A phenylalanine on a helix, with charged side chains close by, marked the site on translation initiation factor IF-3 from Actinomycetota where a nanobody (VHH) was modelled. All structures here were predicted by computer, and all outcomes were calculated from their interfaces rather than measured.

Target sequence: MCKIMDYGKFKYEQDQKAREARKNQQQTVVKEQKFRPKISDNDYETKKGNVVRFLEKGSKVKVTIMFRGREQSRPELGFRLLERLADDVQEYGVVETRAKQDGRNMTMVLGPVRKGKK

Starting nanobody: EVQLVESGGGVVQPGGSLRLSCAASGFTIGIRSMYWYRQAAGIERELIASINKYGWELYVDSVKGRFTISRDNSENTMYLQMNSLRAEDTGLYYCAADERPTGYRPPNPSEYWGQGTLVTVSS

Computed backbone of the complex, before any changes:
């Protein structure tokens, strides 16, 4: 269907179409929680607590492992951390986007479990 | 009684393919992270690929697009399909597994390791 009549309406419809095609995954606020590959247990628990709180409030959480310098030669550290977190928070969230490399970072997206909210 | 046994190593020409197997006994591979490591002469053992209980796959840049990790939980066996092999892929290939099925806390205190299988890529 050609929408030459009104550029603003055409643009809006194209944007909405793109959203609809991709958008069941990302409905609300996406929070970000950053980790280092070599994180202490205490810092891990603190950041995990933040992730849980975001999920309980219905937010999606982008979890980002930030590698620096030589840490990039040990990607398994970030991979293990993301798996641990996914396990630890499974009552509150589900993995919507698997762990993947993203430049010097590794990212995963968690979405809230749809069981009643807070 | 935990055991990991690699097989499938051998001599292959550049551009060739090999499929490595890692048969596990004494534990269930499908509920924990599994790894392939490679050690070339004179250097430290390096991670090349990993698969976890969720089926997430990790590859280092040097093997992306050429190697594929997989597993067959019914056979309790992990695989590494290696295509487009290069001389730099020559080395001893080890499989490894996290000791615990979940709740990974540092790679220590222990991982299970196989004895390795040799891959030689030469013309």

Numbering ran sequentially along each chain, with no antibody scheme. At the start, the binder's CDR2 covered that phenylalanine, target Phe79, and reached target Glu83 and Asp87, while binder Tyr35 and Glu111 met target Arg80. Each trial mutated the best binder so far, the incumbent, and was compared with it.

Trial 1 made Trp56→Ile/Thr102→Tyr. Trp56 in CDR2 had lain against target Phe79, Leu82, Glu83, Ala86, Val95, Arg98, Ala99 and Met108, while Thr102 in CDR3 had no stable partner. The variant ranked far lower and could not be placed reliably. Losing the broad indole ring was a plausible cause, though the mutations were not separated.

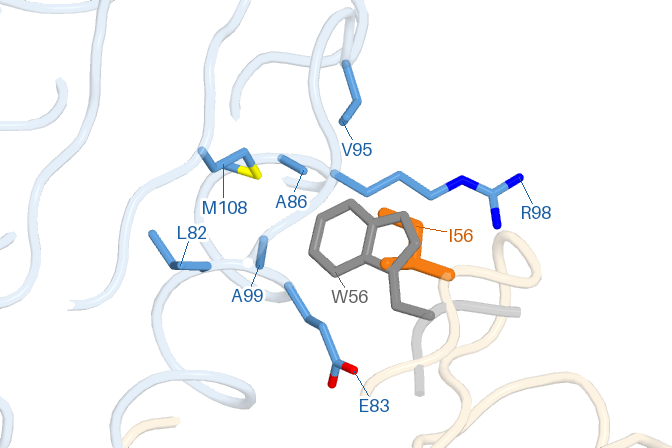
Trp56→Ile, with the old side chain gray, the new one orange, and target residues including Leu82, Val95 and Met108 blue. In every panel, a dashed line is a polar contact in that particular model; some don't hold up in repeat predictions, and the text doesn't count them.

Trial 2 changed the same tryptophan alone, with Trp56→Gln. This was predicted to be strongly deleterious. Again no dependable binding mode emerged, suggesting that a smaller, polar side chain could not cover this largely hydrophobic patch.

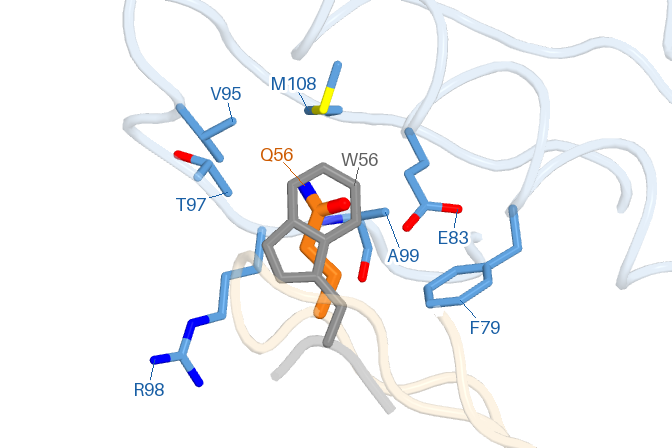
Trp56→Gln among target Phe79, Val95, Arg98 and Met108.

Trial 3 introduced Gly103→Pro/Asn108→Asp in CDR3, where the glycine had grazed target Asp87 and the asparagine had no lasting contact. The pair ranked higher and became the incumbent. Neither new residue touched the target consistently, so contacts did not explain the gain; proline may have stiffened the loop.

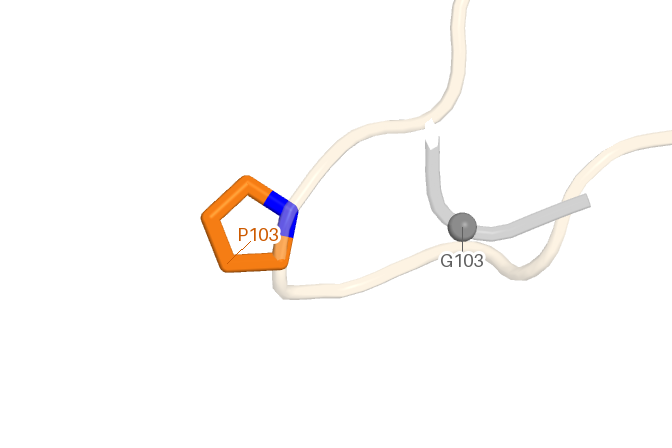
Gly103→Pro, with the old binder superposed on the new pose.

In trial 4, Pro107→Val replaced a CDR3 residue with no regular target partner. The mutation was predicted to be beneficial and was kept. Valine only brushed target Lys38 and Leu77, so a change in loop shape may have mattered more than added packing.

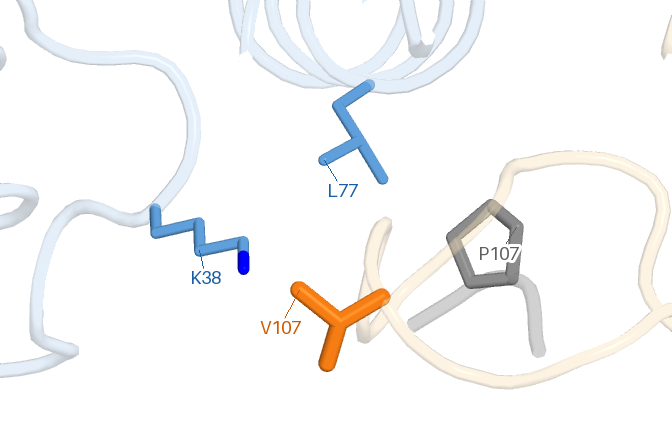
Pro107→Val near target Lys38 and Leu77, with the old binder overlaid on the new pose.

Trial 5 tested Leu58→Ile/Tyr59→Asn in CDR2. Leu58 had rested on target Pro75, Phe79 and Gln101, and Tyr59 had just reached Gln101. The result ranked far below the incumbent. Ile58 met target Phe79 and Met106, Asn59 stayed marginal, and binder Lys64 lost its hydrogen bond to Gln101. Isoleucine's earlier branching may have fitted this surface poorly.

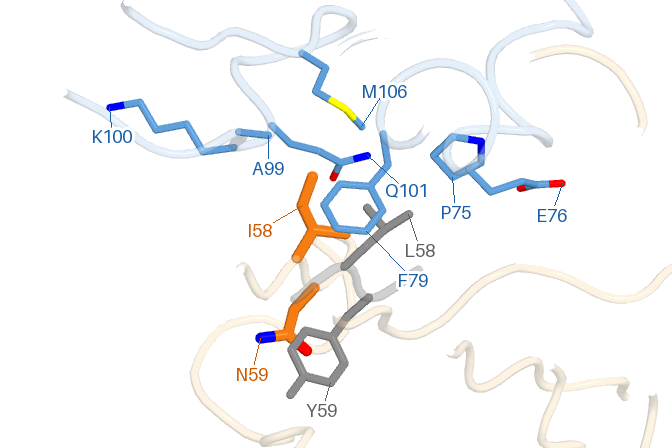
Leu58→Ile/Tyr59→Asn beside target Pro75, Phe79, Gln101 and Met106.

Trial 6, Glu57→Ile, altered a CDR2 residue in light contact with target Phe79 and Arg98. It ranked lower. Isoleucine skimmed only Phe79, although binder Glu111 gained a salt bridge to target Arg80. The glutamate's charge had perhaps been useful near Arg98.

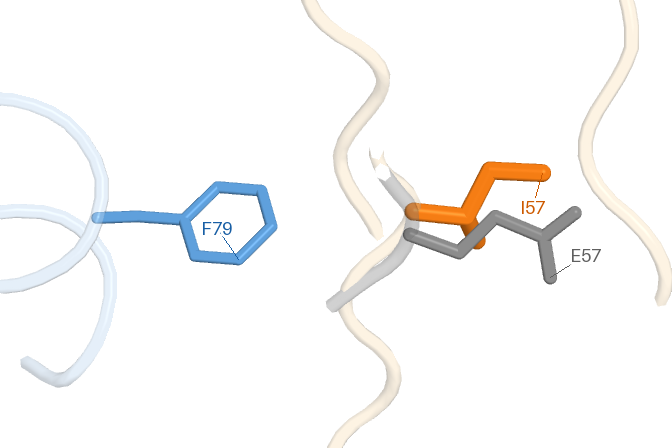
Glu57→Ile next to target Phe79.

Trial 7 combined Gly55→Asp/Thr102→Trp. The backbone of Gly55 in CDR2 had hydrogen-bonded to target Arg98, and Thr102 by now lay against target Arg84 and Asp87, hydrogen-bonding to the latter. The combination was predicted to be deleterious. Asp55 scarcely reached Arg98, and Trp102 kept the packing alone. Losing both hydrogen bonds probably contributed.

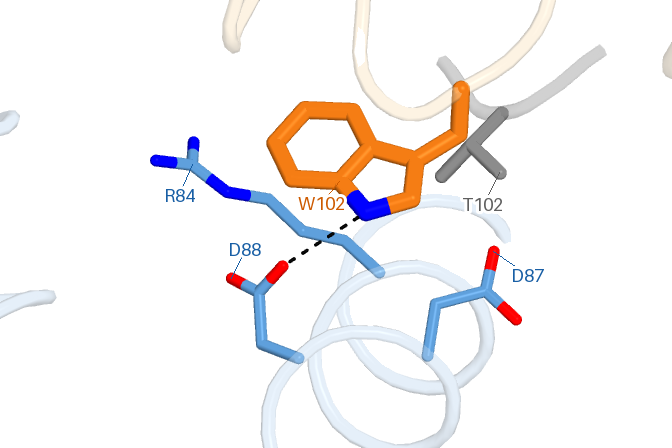
Thr102→Trp beside target Arg84, Asp87 and Asp88.

In trial 8, Asp98→Glu lengthened a binder CDR3 side chain that formed a salt bridge with target Arg80. The design ranked far lower. The bridge survived and binder Pro109 gained contact with Arg80, leaving the drop unexplained by contacts.

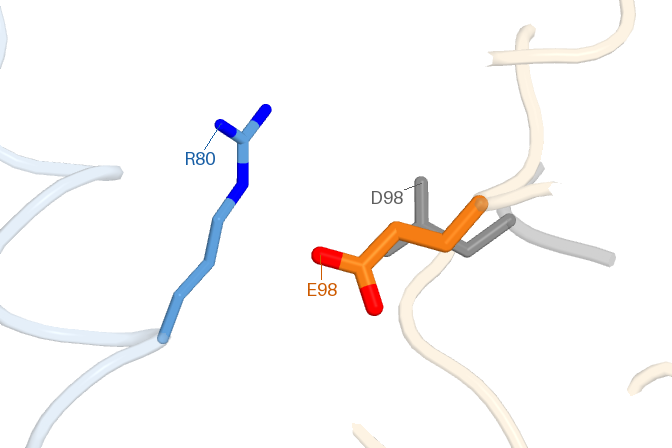
Binder Asp98→Glu facing target Arg80.

Trial 9 made Tyr54→Thr in CDR2, where the tyrosine had covered target Glu83 and Asp87 and hydrogen-bonded to Asp87. A strongly deleterious effect was predicted. Threonine merely grazed target Arg98, and binder Leu58 and Lys64 also lost contacts. Despite its hydroxyl, threonine was apparently too short to reach the acidic pair.

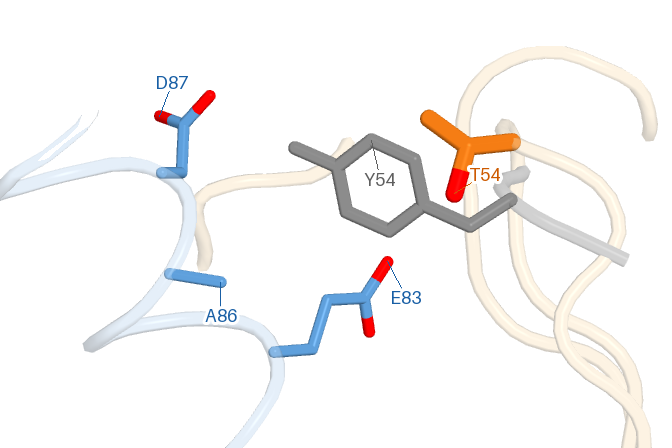
Tyr54→Thr by target Glu83, Ala86 and Asp87.

Trial 10, Ser33→Ile, replaced a CDR1 serine that hydrogen-bonded to target Glu83. It ranked higher and was carried forward. Isoleucine packed against target Phe79, Arg80 and Glu83. Binder Asn52 gained a hydrogen bond to Glu83, and binder Pro109 and Glu111 engaged Arg80. The larger side chain likely filled space against the helix while Asn52 took over the polar role.

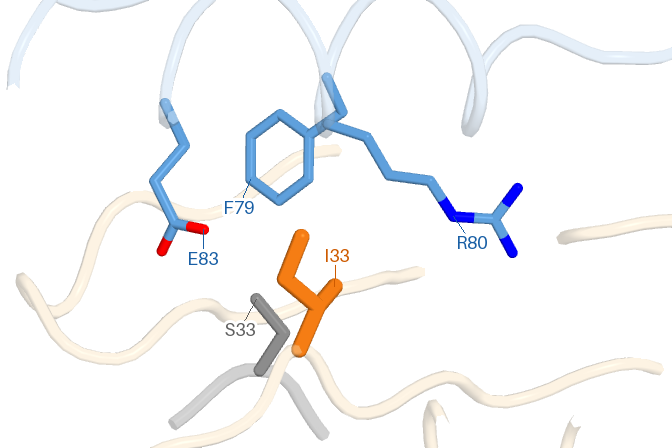
Ser33→Ile with target Phe79, Arg80 and Glu83.

Trial 11 tested Lys53→Phe in CDR2. The lysine had leaned on target Glu83 and formed a salt bridge with Asp87. This variant ranked far lower. The binder shifted, with Phe53 meeting target Tyr7 and its backbone bonding to Glu83, while binder Asn52 and Glu111 lost their polar links. A positive charge seemed to help position CDR2 on this acidic stretch.

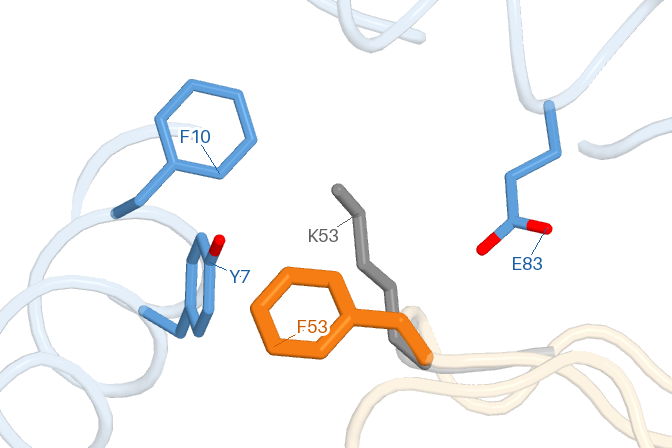
Lys53→Phe with target Tyr7, Phe10 and Glu83, the old binder superposed on the new pose.

Trial 12 paired Ile33→Asp/Leu58→Trp. Ile33 had contacted target Phe79, Arg80 and Glu83, and Leu58 target Pro75, Phe79 and Met106. The pair was predicted to be severely deleterious, and no trustworthy placement was found. An acid beside Glu83, excess bulk at binder position 58, or both could have been responsible.

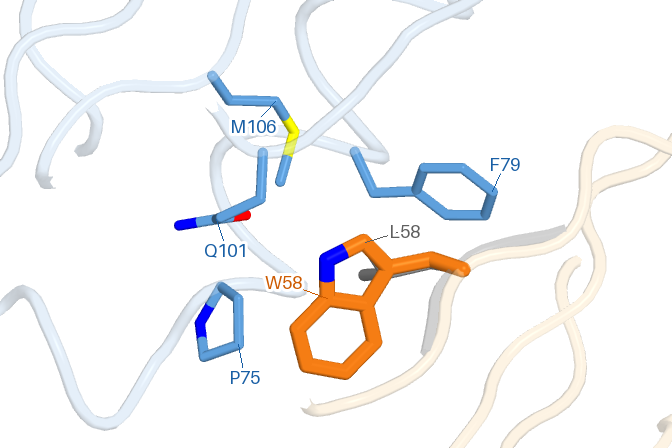
Leu58→Trp near target Pro75, Phe79, Gln101 and Met106, with the variant overlaid on the earlier pose.

Trial 13 made Ile31→Thr/Tyr104→Gln/Arg105→Leu/Pro106→Gly, the first in CDR1 and the rest in CDR3. Of the old residues only Tyr104 had a contact, a faint one with target Arg84. The set was predicted to be beneficial and became the incumbent. Leu105 settled against target Tyr44, Leu81 and Arg84, Gln104 and Gly106 made glancing contacts, and Thr31 stayed clear. Binder Lys53 added a salt bridge to target Glu83. Trading a positive charge for hydrophobic packing near Arg84 plausibly helped, but no mutation was isolated.

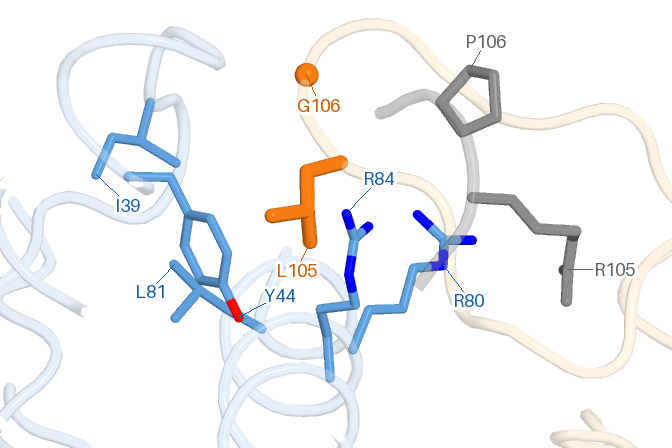
Arg105→Leu/Pro106→Gly near target Ile39, Tyr44, Leu81 and Arg84, with the old binder laid over the new pose.

Trial 14 introduced Asn52→Leu/Trp56→Asp/Leu105→Tyr/Pro109→Ile. Asn52 had touched target Phe79 and bonded to Glu83, Trp56 and Leu105 had occupied their hydrophobic patches, and Pro109 had rested on target Arg80. The variant ranked far lower. Asp56 formed a salt bridge with target Arg98 but gave up the hydrophobic contacts, and Leu52 kept only packing on Glu83. Tyr105 added a hydrogen bond to target Asp41, and Ile109 still met Arg80. The CDR2 losses probably outweighed these gains.

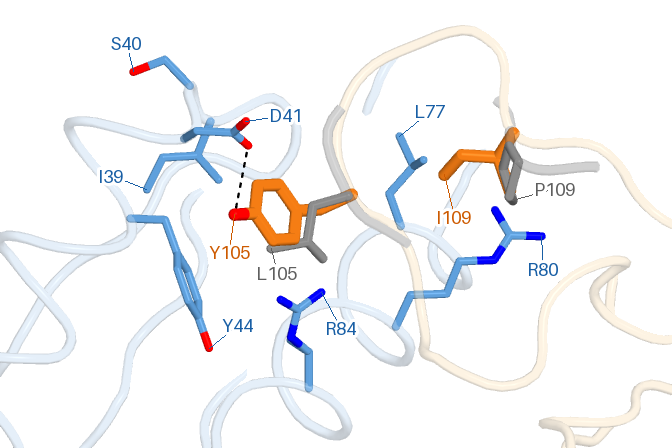
Leu105→Tyr/Pro109→Ile among target Asp41, Tyr44, Arg80 and Arg84.

In trial 15, Tyr59→Ile changed a residue at the very edge of contact with target Gln101. It was predicted to be neutral, and the incumbent stayed. Isoleucine made the same slight contact; binder Leu58 gained target Met106 while binder Lys64 lost its bond to Gln101. The aromatic ring appeared to contribute little.

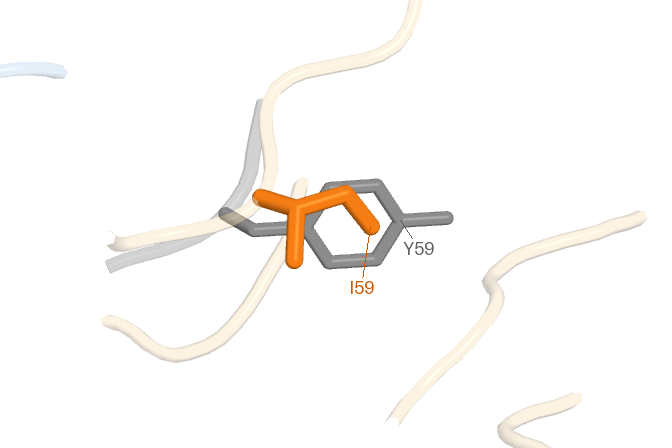
Tyr59→Ile, with no target residue near enough to be drawn.

Trial 16 combined Lys53→Tyr/Asp98→Trp. Lys53 had paired with target Glu83 and Asp87, whereas binder Asp98 now only brushed target Arg80. The design ranked far below the incumbent. Trp98 packed against Arg80, but Tyr53 hardly reached Glu83 and binder Asn52 lost its hydrogen bond. The missing positive charge was a likely factor, though position 98 had also proved sensitive.

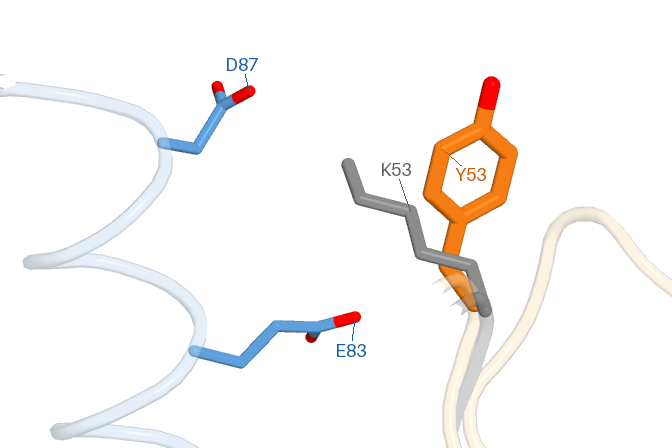
Lys53→Tyr opposite target Glu83 and Asp87.

Trial 17 tested Ile33→Leu/Glu57→Gln/Leu58→Val/Tyr59→Ala. Ile33 and Leu58 had both packed around target Phe79, while Glu57 and Tyr59 were peripheral. Together the mutations were predicted to be strongly deleterious. Leu33 retained only target Arg80, Val58 only Phe79, and the other two had no persistent contact. Binder Asn52 and Lys53 lost polar links to target Glu83. Side-chain shape, beyond hydrophobicity alone, seemed to matter here.

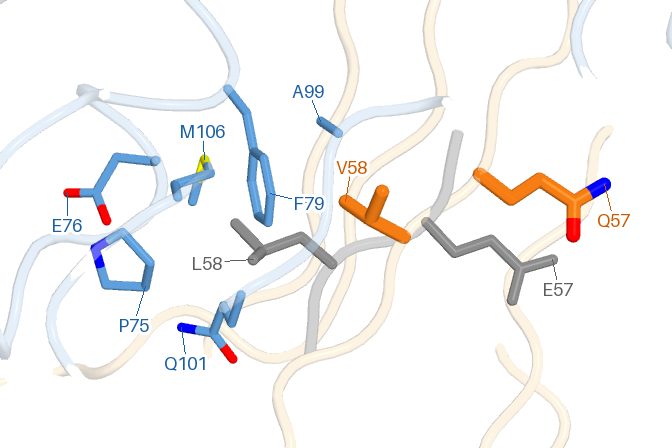
Glu57→Gln/Leu58→Val near target Pro75, Phe79 and Gln101.

Trial 18 made Asn52→Tyr/Tyr54→Gly/Trp56→Pro/Pro103→His. The CDR2 residues had spanned target Phe79, Glu83, Asp87 and the adjoining hydrophobic patch. Pro103 by now lay on target Arg80, Glu83 and Arg84, with a backbone hydrogen bond to Arg84. The variant ranked far lower, and its position on the target was uncertain, presumably because so many anchors changed at once.

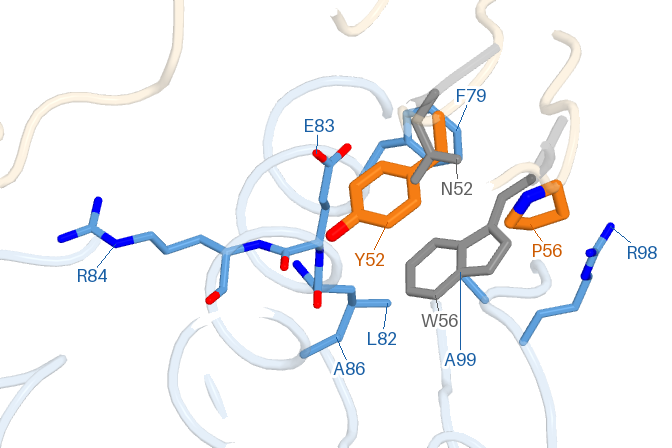
Asn52→Tyr/Trp56→Pro near target Phe79, Leu82, Glu83 and Arg98, with the variant superposed on the earlier pose.

The best design was the incumbent from trial 13, which ranked far higher than the start and had a confidently predicted interface. It carried Ile31→Thr/Ser33→Ile/Gly103→Pro/Tyr104→Gln/Arg105→Leu/Pro106→Gly/Pro107→Val/Asn108→Asp.

Final sequence: EVQLVESGGGVVQPGGSLRLSCAASGFTIGTRIMYWYRQAAGIERELIASINKYGWELYVDSVKGRFTISRDNSENTMYLQMNSLRAEDTGLYYCAADERPTPQLGVDPSEYWGQGTLVTVSS

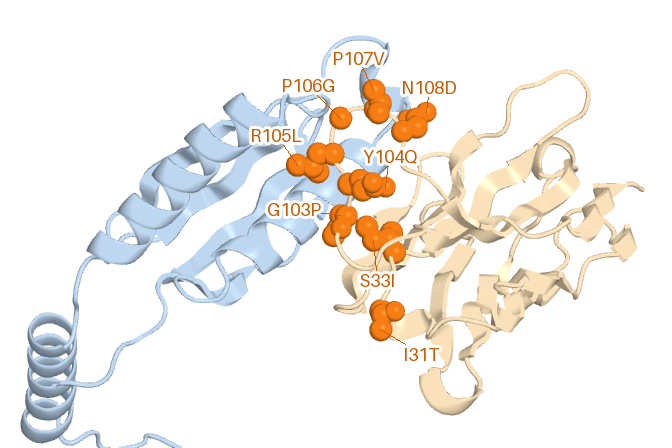
The final complex, with the target pale blue, the binder pale orange, and side chains that differ from the start as orange spheres.

The predictions favored a binder anchored by CDR2: a large aromatic, Trp56, over target Phe79, Leu82, Val95 and Met108, with binder Ile33 and Leu58 adding well-shaped aliphatic packing around Phe79. Target Glu83 and Asp87 were best met by the binder's positive Lys53 and hydrogen-bonding Asn52 and Tyr54, and target Arg98 by the backbone of binder Gly55. Binder Tyr35 and Glu111 supplied polar partners for target Arg80. CDR3 offered the most room for change, ending with Pro103 against the helix, hydrophobic Leu105 by target Tyr44 and Leu81, and acidic Asp108 paired with target Arg74. In the binder, the predictions disfavored shrinking Trp56 or Tyr54, swapping charged Lys53 or Glu57 for a hydrophobic residue, and even lengthening Asp98. New contacts elsewhere did not make up for a disrupted CDR2.